# Side-chain replacements in a nanobody against a PaaI family thioesterase

The starting design was a 114-residue nanobody, modelled against the β-strands of a PaaI family thioesterase from Bacillaceae.

Target: MDLIDVANLPIELKEIVEEYRKGSHWQHMNFEVQSINKGFVSLKLTNREEFNNIKGTIHGGILAALLDTTMGMTARTMLKGSPVTIQLNIQYVKPVINETIFSKSKMINISRQVCFLEGQIFDEADNLIAFATGSFKVS

Starting binder: QVQLVETGGGLVQPGGSLRLSCTASGFTFSNNSVTWYRQAPGKQRELVAVIVLKNGLTNYTDSVRGRFTISRDNTKNMVYLQMNSLKPEDTAVYYCNVFSVQSWGQGTQVTVSS

Here is the predicted structure of the unmutated complex.
């Protein structure tokens, strides 16, 4: 388990992590930061039964929430302000059953107050679960 | 340091074809996907196609679906982008990258012009 040591982060990144950890959605989901740099964030989500759809796989809305949070947090590392999702386009590749999953987000480009980002979710065996593109306005 | 190098660009007439190559140096497979991007003059860099290296699953942006094919040769550590039925709007610098590499190569120029 490669959990990040928040105490050793540069001050701006440490403040962003602490900002997100106080959020009610973050706490409800119990996200964990795996890695954070300017323009790149990775999160971990431990599965819970209430995340499952009626077929016993992780609900697509949970995967979307993980991607949206990871990508928005990445936009926050690039620009000061609160990110707001403009669009999120997701391709679901593989269902997830009883597994911990990991997200990554990478900044593709930035124009003024808008960040264009790519996101991915993968399992413990490094199989791609989902990927997305999105844009976020930071203000 | 992982580096990805793009080759195969050029000048082609509308309706023509090109095959781009993406080679890696300095890494054993450590990422589960390779992505082609493009950036036209004055526009944002955009995702074009992605391939999952382990199982060969692919996806494409809508504007290239049916015309472009991304493929892999894991034995040669190479990924390709076959571009058919090229249009002037496909003119761009094309880049390949893996998710973990934050820097961009020089790319390869594709110009579609009559």
């Amino acid at each position: 388990m490669d959990l990040i040591d928040v105490a050793n982060l540069p001050i701006e990144l440490k403040e962003i992590v602490e900002e997100y950890r106080k959020g009610s959605h973050w706490q409800h989901m119990n996200f964990e930061v795996q890695s954070i740099n300017k323009g790149f964030v990775s999160l971990k989500l431990t599965n819970r039964e209430e995340f499952n759809n009626i077929k016993g796989t992780i609900h697509g809305g949970i995967l979307a929430a993980l991607l949206d949070t990871t990508m928005g947090m990445t936009a926050r590392t690039m620009l000061k302000g609160s990110p707001v999702t403009i669009q999120l386009n997701i391709q679901y590749v593989k269902p997830v059953i009883n597994e911990t999953i990991f997200s990554k987000s990478k900044m593709i480009n930035i124009s003024r107050q808008v960040c264009f980002l790519e996101g991915q979710i993968f399992d413990e065996a490094d199989n791609l679960i989902a990927f997305a593109t999105g844009s976020f306005k930071v203000s | 340091q992982v580096q990805l190098v793009e080759t195969g660009g050029g000048l082609v007439q509308p309706g023509g074809s090109l095959r781009l190559s993406c080679t890696a140096s300095g890494f054993t497979f450590s990422n589960n996907s390779v992505t082609w991007y493009r950036q036209a003059p004055g526009k944002q860099r955009e995702l074009v196609a992605v391939i999952v290296l382990k199982n060969g699953l692919t996806n494409y942006t809508d504007s290239v679906r049916g015309r472009f094919t991304i493929s892999r040769d894991n034995t040669k550590n190479m990924v390709y982008l076959q571009m058919n039925s090229l249009k002037p709007e496909d003119t761009a610098v094309y880049y390949c990258n893996v998710f973990s590499v934050q820097s961009w190569g020089q790319g390869t120029q594709v110009t579609v012009s009559s």

Numbering is sequential along each chain rather than by an antibody scheme. In the binder's CDR3 loop, F99 lay against target F40, K104 to K106 and E118 to Q120. CDR1 reached target Q120, D126 and L128, while CDR2 met target Q91, A125, L128 and F131. Framework residues Y37 and R45 rested on target I108.

All structures and outcomes here were computed predictions, not measurements. Each variant was built on and compared with the incumbent, the best design up to that point.

## L57→Y

Binder L57, in CDR2, only grazed target V93. The predicted verdict on L57→Y was stabilizing for binding, and the variant became the incumbent.

Y57 settled against target V93, probably because the larger ring spanned a gap that leucine left open. Elsewhere, binder N97 gained contact with target K106, and binder N32 lost target D126 and L128.

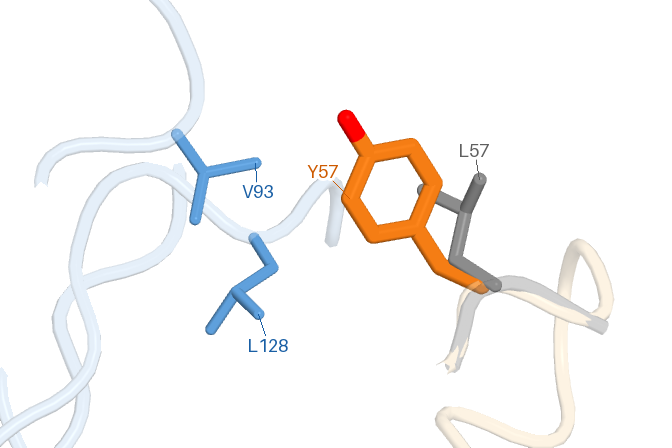
L57→Y, with the old side chain in gray, the new one in orange, and target V93 and L128 in blue. Throughout, dashed lines are the polar contacts of just the one model drawn; a bond that most other predictions lack is treated as absent in the text.

## N59→D

Binder N59, in CDR2, hydrogen-bonded to target Q91. Once evaluated, N59→D was predicted to be strongly detrimental and was dropped.

No reliable binding arrangement emerged. Aspartate has nearly the shape of asparagine, so the cost may have come from placing a charge at a partly buried site.

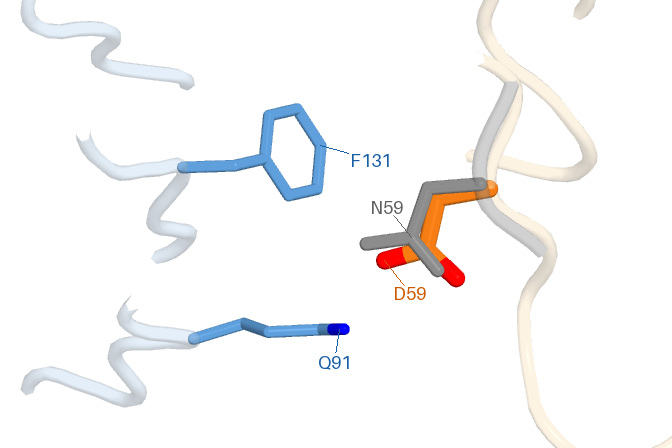
N59→D with target Q91 and F131.

## V52→A/F99→I

Binder V52, in CDR2, touched target L128, and binder F99 lay against target F40, K104, S105, K106, E118 and Q120. The complex bearing V52→A/F99→I was predicted to be tighter, and both replacements were carried forward.

A52 still met target L128, while I99 gave up target F40, kept the other neighbours and added G119. Binder N31 and R45 gained hydrogen bonds to target D126 and N109, respectively, and binder N59 lost its bond to target Q91. A compact, branched side chain may suit the strand surface under residue 99, but neither replacement was tested alone.

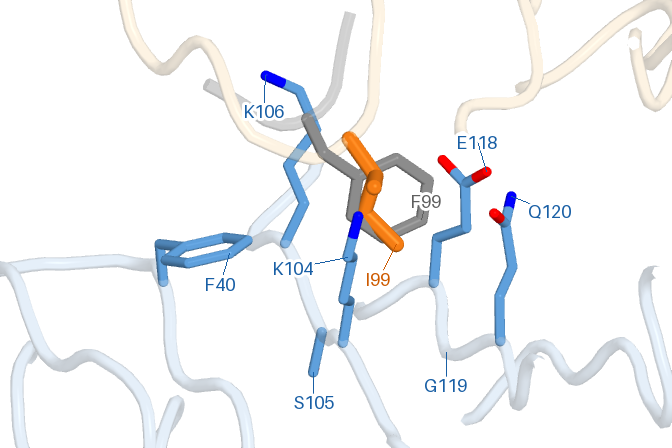
F99→I with target F40, K104 to K106 and E118 to Q120.

## N97→I

Binder N97, in CDR3, made only glancing contact with target K106. Against the incumbent, the predicted binding of N97→I was judged far worse, so asparagine stayed.

The variant could not be placed with confidence. So faint an original contact did not explain this, although a nonpolar group may sit poorly near the charges of target K106 and E118.

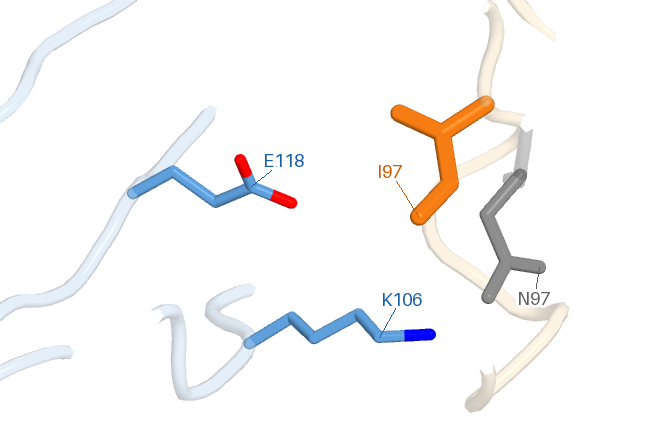
N97→I with target K106 and E118.

## K54→L

Binder K54, in CDR2, rested on target D126 and N127. For K54→L, the computed verdict was strongly destabilizing, and lysine was retained.

There was no dependable pose to inspect. Lysine plausibly complemented the acidic stretch around target D126, which leucine could not do.

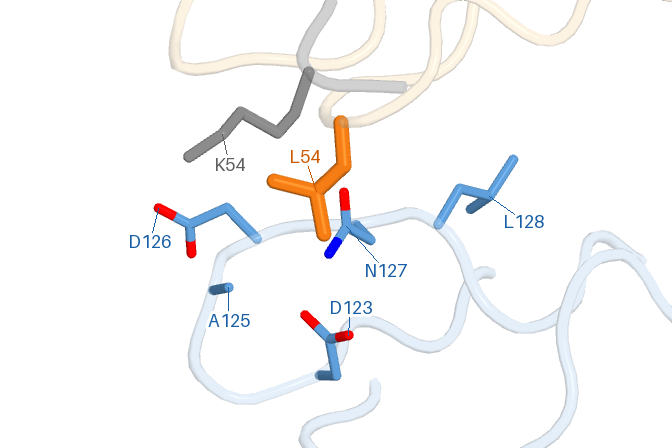
K54→L with target D123 and A125 to L128.

## S100→E

Binder S100, in CDR3, touched target F40. The S100→E variant was predicted to be beneficial and took over as incumbent.

E100 kept that contact and formed a salt bridge with target K104. The longer, acidic side chain reaching a positive charge was the likely source of the gain. The backbone of binder V98 also bonded to target K106, while binder N31 lost its hydrogen bond to target D126.

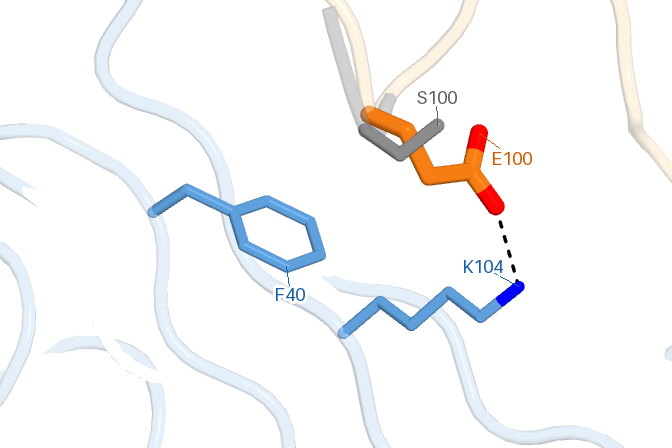
S100→E with target F40 and K104.

## N55→D/I99→Y

Binder N55, in CDR2, touched target N127 and hydrogen-bonded to the backbone of target L128. Binder I99 sat among target K104, S105, K106, E118 and Q120. With N55→D/I99→Y, the complex was expected to be much looser, and the pair was discarded.

Modelling gave no trustworthy arrangement. Aspartate may have been repelled near target D126, or tyrosine may have fitted poorly at 99; the effects could not be separated.

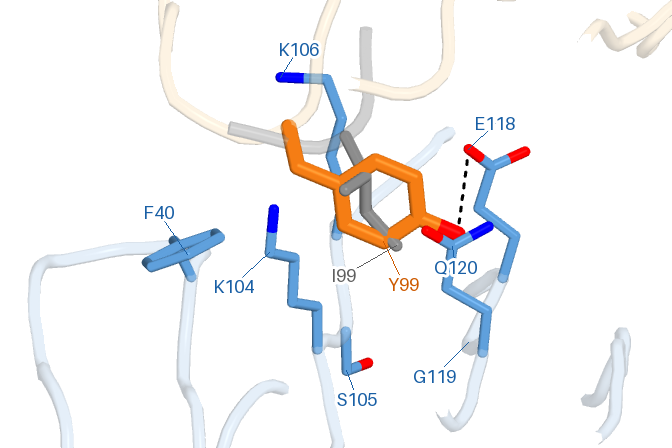
I99→Y with target F40, K104 to K106 and E118 to Q120.

## N55→P/E100→A

Binder N55 bonded to the backbone of target L128, and binder E100 touched target F40 and paired with K104. Modelled binding of N55→P/E100→A was judged far worse than that of the incumbent, which stood.

The binder found no convincing position. Proline could have distorted CDR2, and alanine cannot form a salt bridge, so either or both may have been responsible.

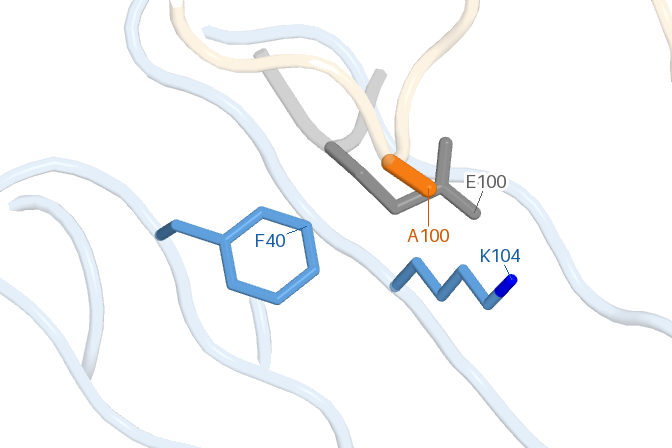
E100→A with target F40 and K104.

## L53→K

Binder L53, in CDR2, had no consistent contact with the target. The prediction for L53→K came back as destabilizing, and leucine was kept.

K53 touched target F122 and formed a salt bridge with target D126, but it also approached the positive charge of target K104. Binder S33 lost its hydrogen bond to target Q120. Repulsion and the lost bond apparently outweighed the new pairing.

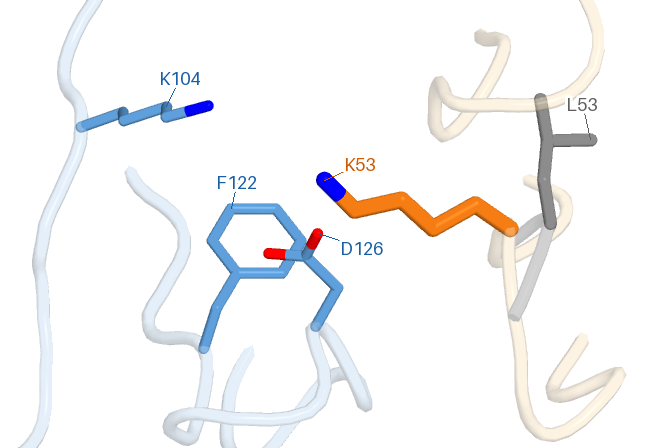
L53→K with target K104, F122 and D126.

## Y57→L

Binder Y57 by now lay against both target V93 and L128. The reversion Y57→L was computed to be detrimental, so tyrosine remained.

Leucine merely brushed target V93, K94 and L128. Nearby, binder K54 lost target N127, and binder N55 traded its bond to the target L128 backbone for one to N127. As in the first variant, the ring seemed to seat CDR2 more fully.

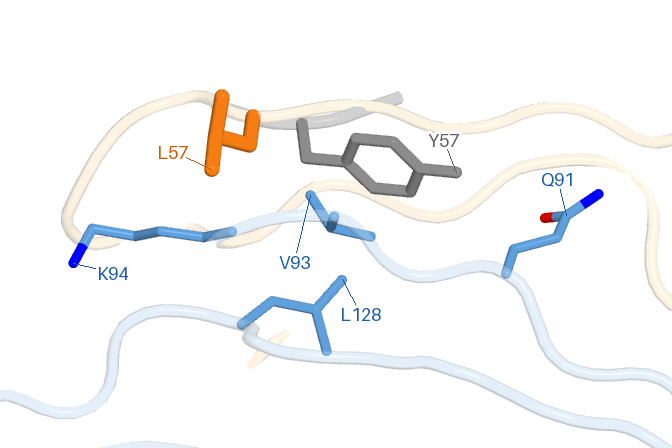
Y57→L with target Q91, V93, K94 and L128.

## N55→L/E100→Q

Binder N55 engaged target N127 and L128, while binder E100 engaged target F40 and K104. The complex carrying N55→L/E100→Q was predicted to be far looser, and neither replacement was adopted.

L55 only skimmed target V93, N127 and L128, and Q100 scarcely reached target F40 and K104. The hydrogen bond at 55 and the salt bridge at 100 were gone, as was the contact of binder K54 with target D126. Similar size probably could not substitute for the polar chemistry, though each position's share was unresolved.

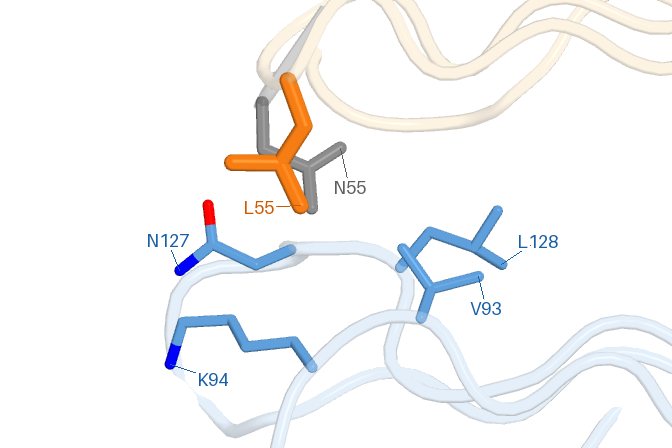
N55→L with target V93, K94, N127 and L128.

## S33→N/Q102→P

Binder S33, in CDR1, hydrogen-bonded to target Q120, and binder Q102, in CDR3, leaned on target F40. Predicted binding of S33→N/Q102→P was judged better, making it the incumbent.

N33 kept the bond and added close contact with target Q120 and L128, whereas P102 lightly touched target K106. Binder N97 gained hydrogen bonds to target K106 and E118, and binder T35 met target F131, although binder N55 and V98 lost their bonds to the target. Asparagine's reach or a CDR3 reshaped by proline could have helped; neither was isolated.

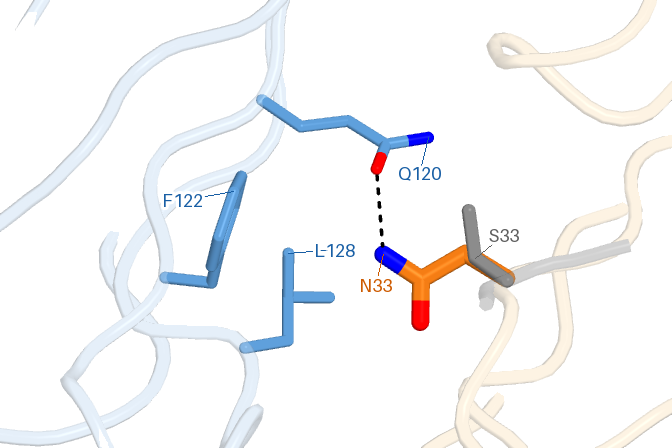
S33→N with target Q120, F122 and L128.

## I99→K

Binder I99 still nestled against target K104, S105, K106, E118 and Q120. The modelled verdict on I99→K was severely destabilizing, and the incumbent held.

No credible complex was obtained. A positive charge between target K104 and K106 was probably repelled, whereas isoleucine could lie against their hydrocarbon stems.

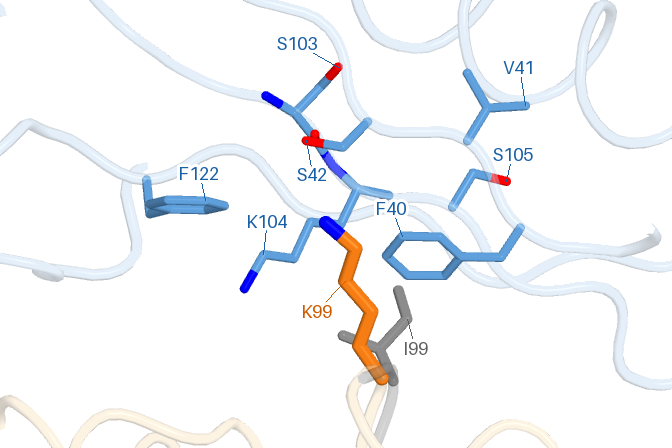
I99→K with target residues including F40, K104, S105 and F122.

## Y57→S/I99→L

Binder Y57 covered target V93 and L128, and binder I99 spanned target K104 to K106, E118 and Q120. Y57→S/I99→L was predicted to be highly detrimental and was set aside.

Its placement was too uncertain to read contacts from. Losing the ring at 57 was a plausible cause, given the earlier reversion, so leucine at 99 could not be judged separately.

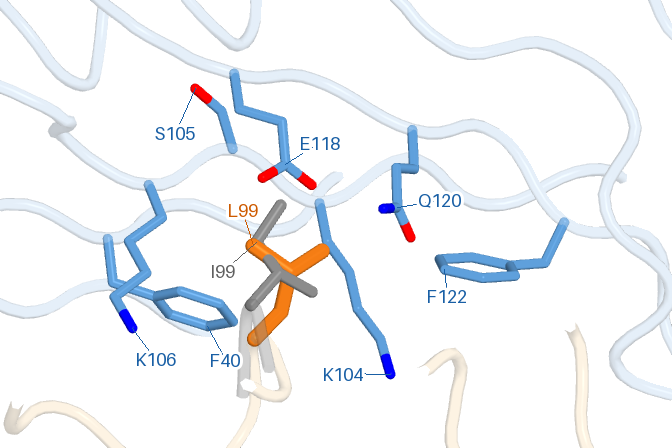
I99→L with target F40, K104 to K106, E118, Q120 and F122.

## N59→L

Binder N59 at this stage hardly reached target Q91. The complex with N59→L was expected to be about as tight as with the incumbent, which was retained.

L59 made contact with target Q91 and F131, but binder T35 lost target E118 and F131, and binder Y57 lost target L128. The gains and losses appeared to cancel. This also suggested that aspartate's earlier problem was its charge more than the missing amide.

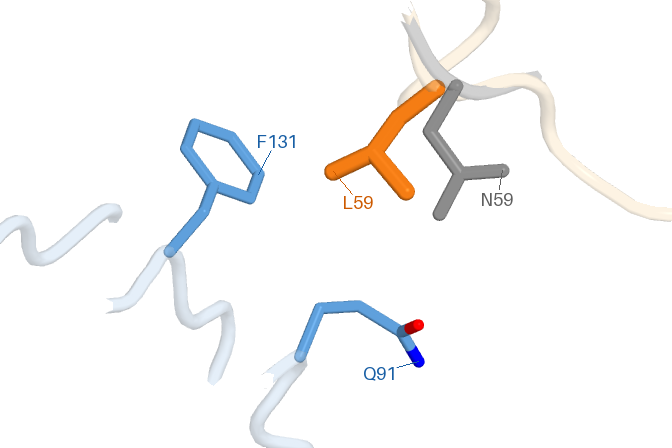
N59→L with target Q91 and F131.

## Y57→S/I99→W

Binder Y57 rested on target V93 and L128, and binder I99 on target K104 to K106, E118 and Q120. Computed binding of Y57→S/I99→W was judged far worse, leaving the incumbent unchanged.

No well-defined pose resulted. Tryptophan may have crowded its site, but serine at 57 could also have accounted for the loss.

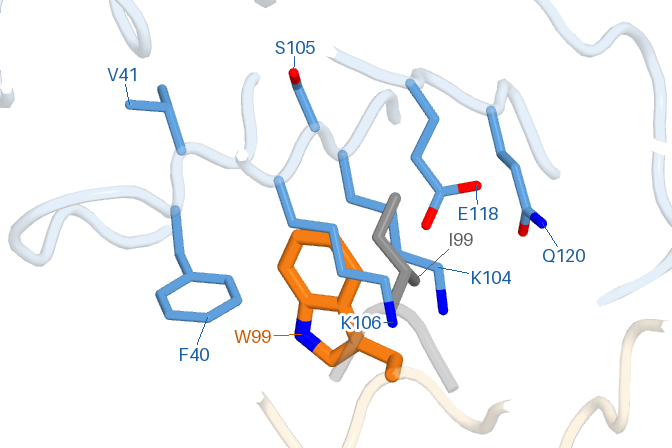
I99→W with target F40, V41, K104 to K106, E118 and Q120.

## The resulting design and what the target favored

The best design carried S33→N/V52→A/L57→Y/F99→I/S100→E/Q102→P. It was predicted to bind far better than the start, with a confidently modelled interface.

Final binder: QVQLVETGGGLVQPGGSLRLSCTASGFTFSNNNVTWYRQAPGKQRELVAVIALKNGYTNYTDSVRGRFTISRDNTKNMVYLQMNSLKPEDTAVYYCNVIEVPSWGQGTQVTVSS

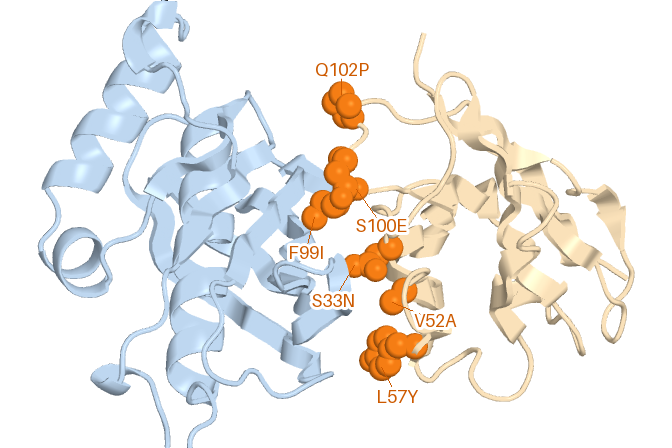
The whole final complex, with the target in pale blue, the binder in pale orange and side chains that differ from the start as orange spheres.

The predictions favored an aromatic ring at binder position 57, over target V93 and L128, and an acid at 100, beside target K104. Both were supported by single replacements. They also favored isoleucine at 99 against the strands bearing target K106 and E118, together with a small alanine at 52, and asparagine at 33 bonding to target Q120, together with proline at 102. That evidence came only from pairs.

Among the binder's original residues, the predictions supported keeping a positive K54 near the target's acidic loop and a polar N97 by target K106 and E118. N55 also seemed worth keeping, though it was never replaced alone. Framework Y37, R45 and W104 covered target I108, and binder T35, L47 and V50 covered target F131, but none of these was varied.

The predictions disfavored lysine at binder positions 53 or 99, near the target's own lysines, as well as aspartate at 59, the nonpolar replacements at 54 and 97, and loss of the ring at 57. New contacts brought no predicted benefit at 53 or 59, where they came at the expense of existing ones.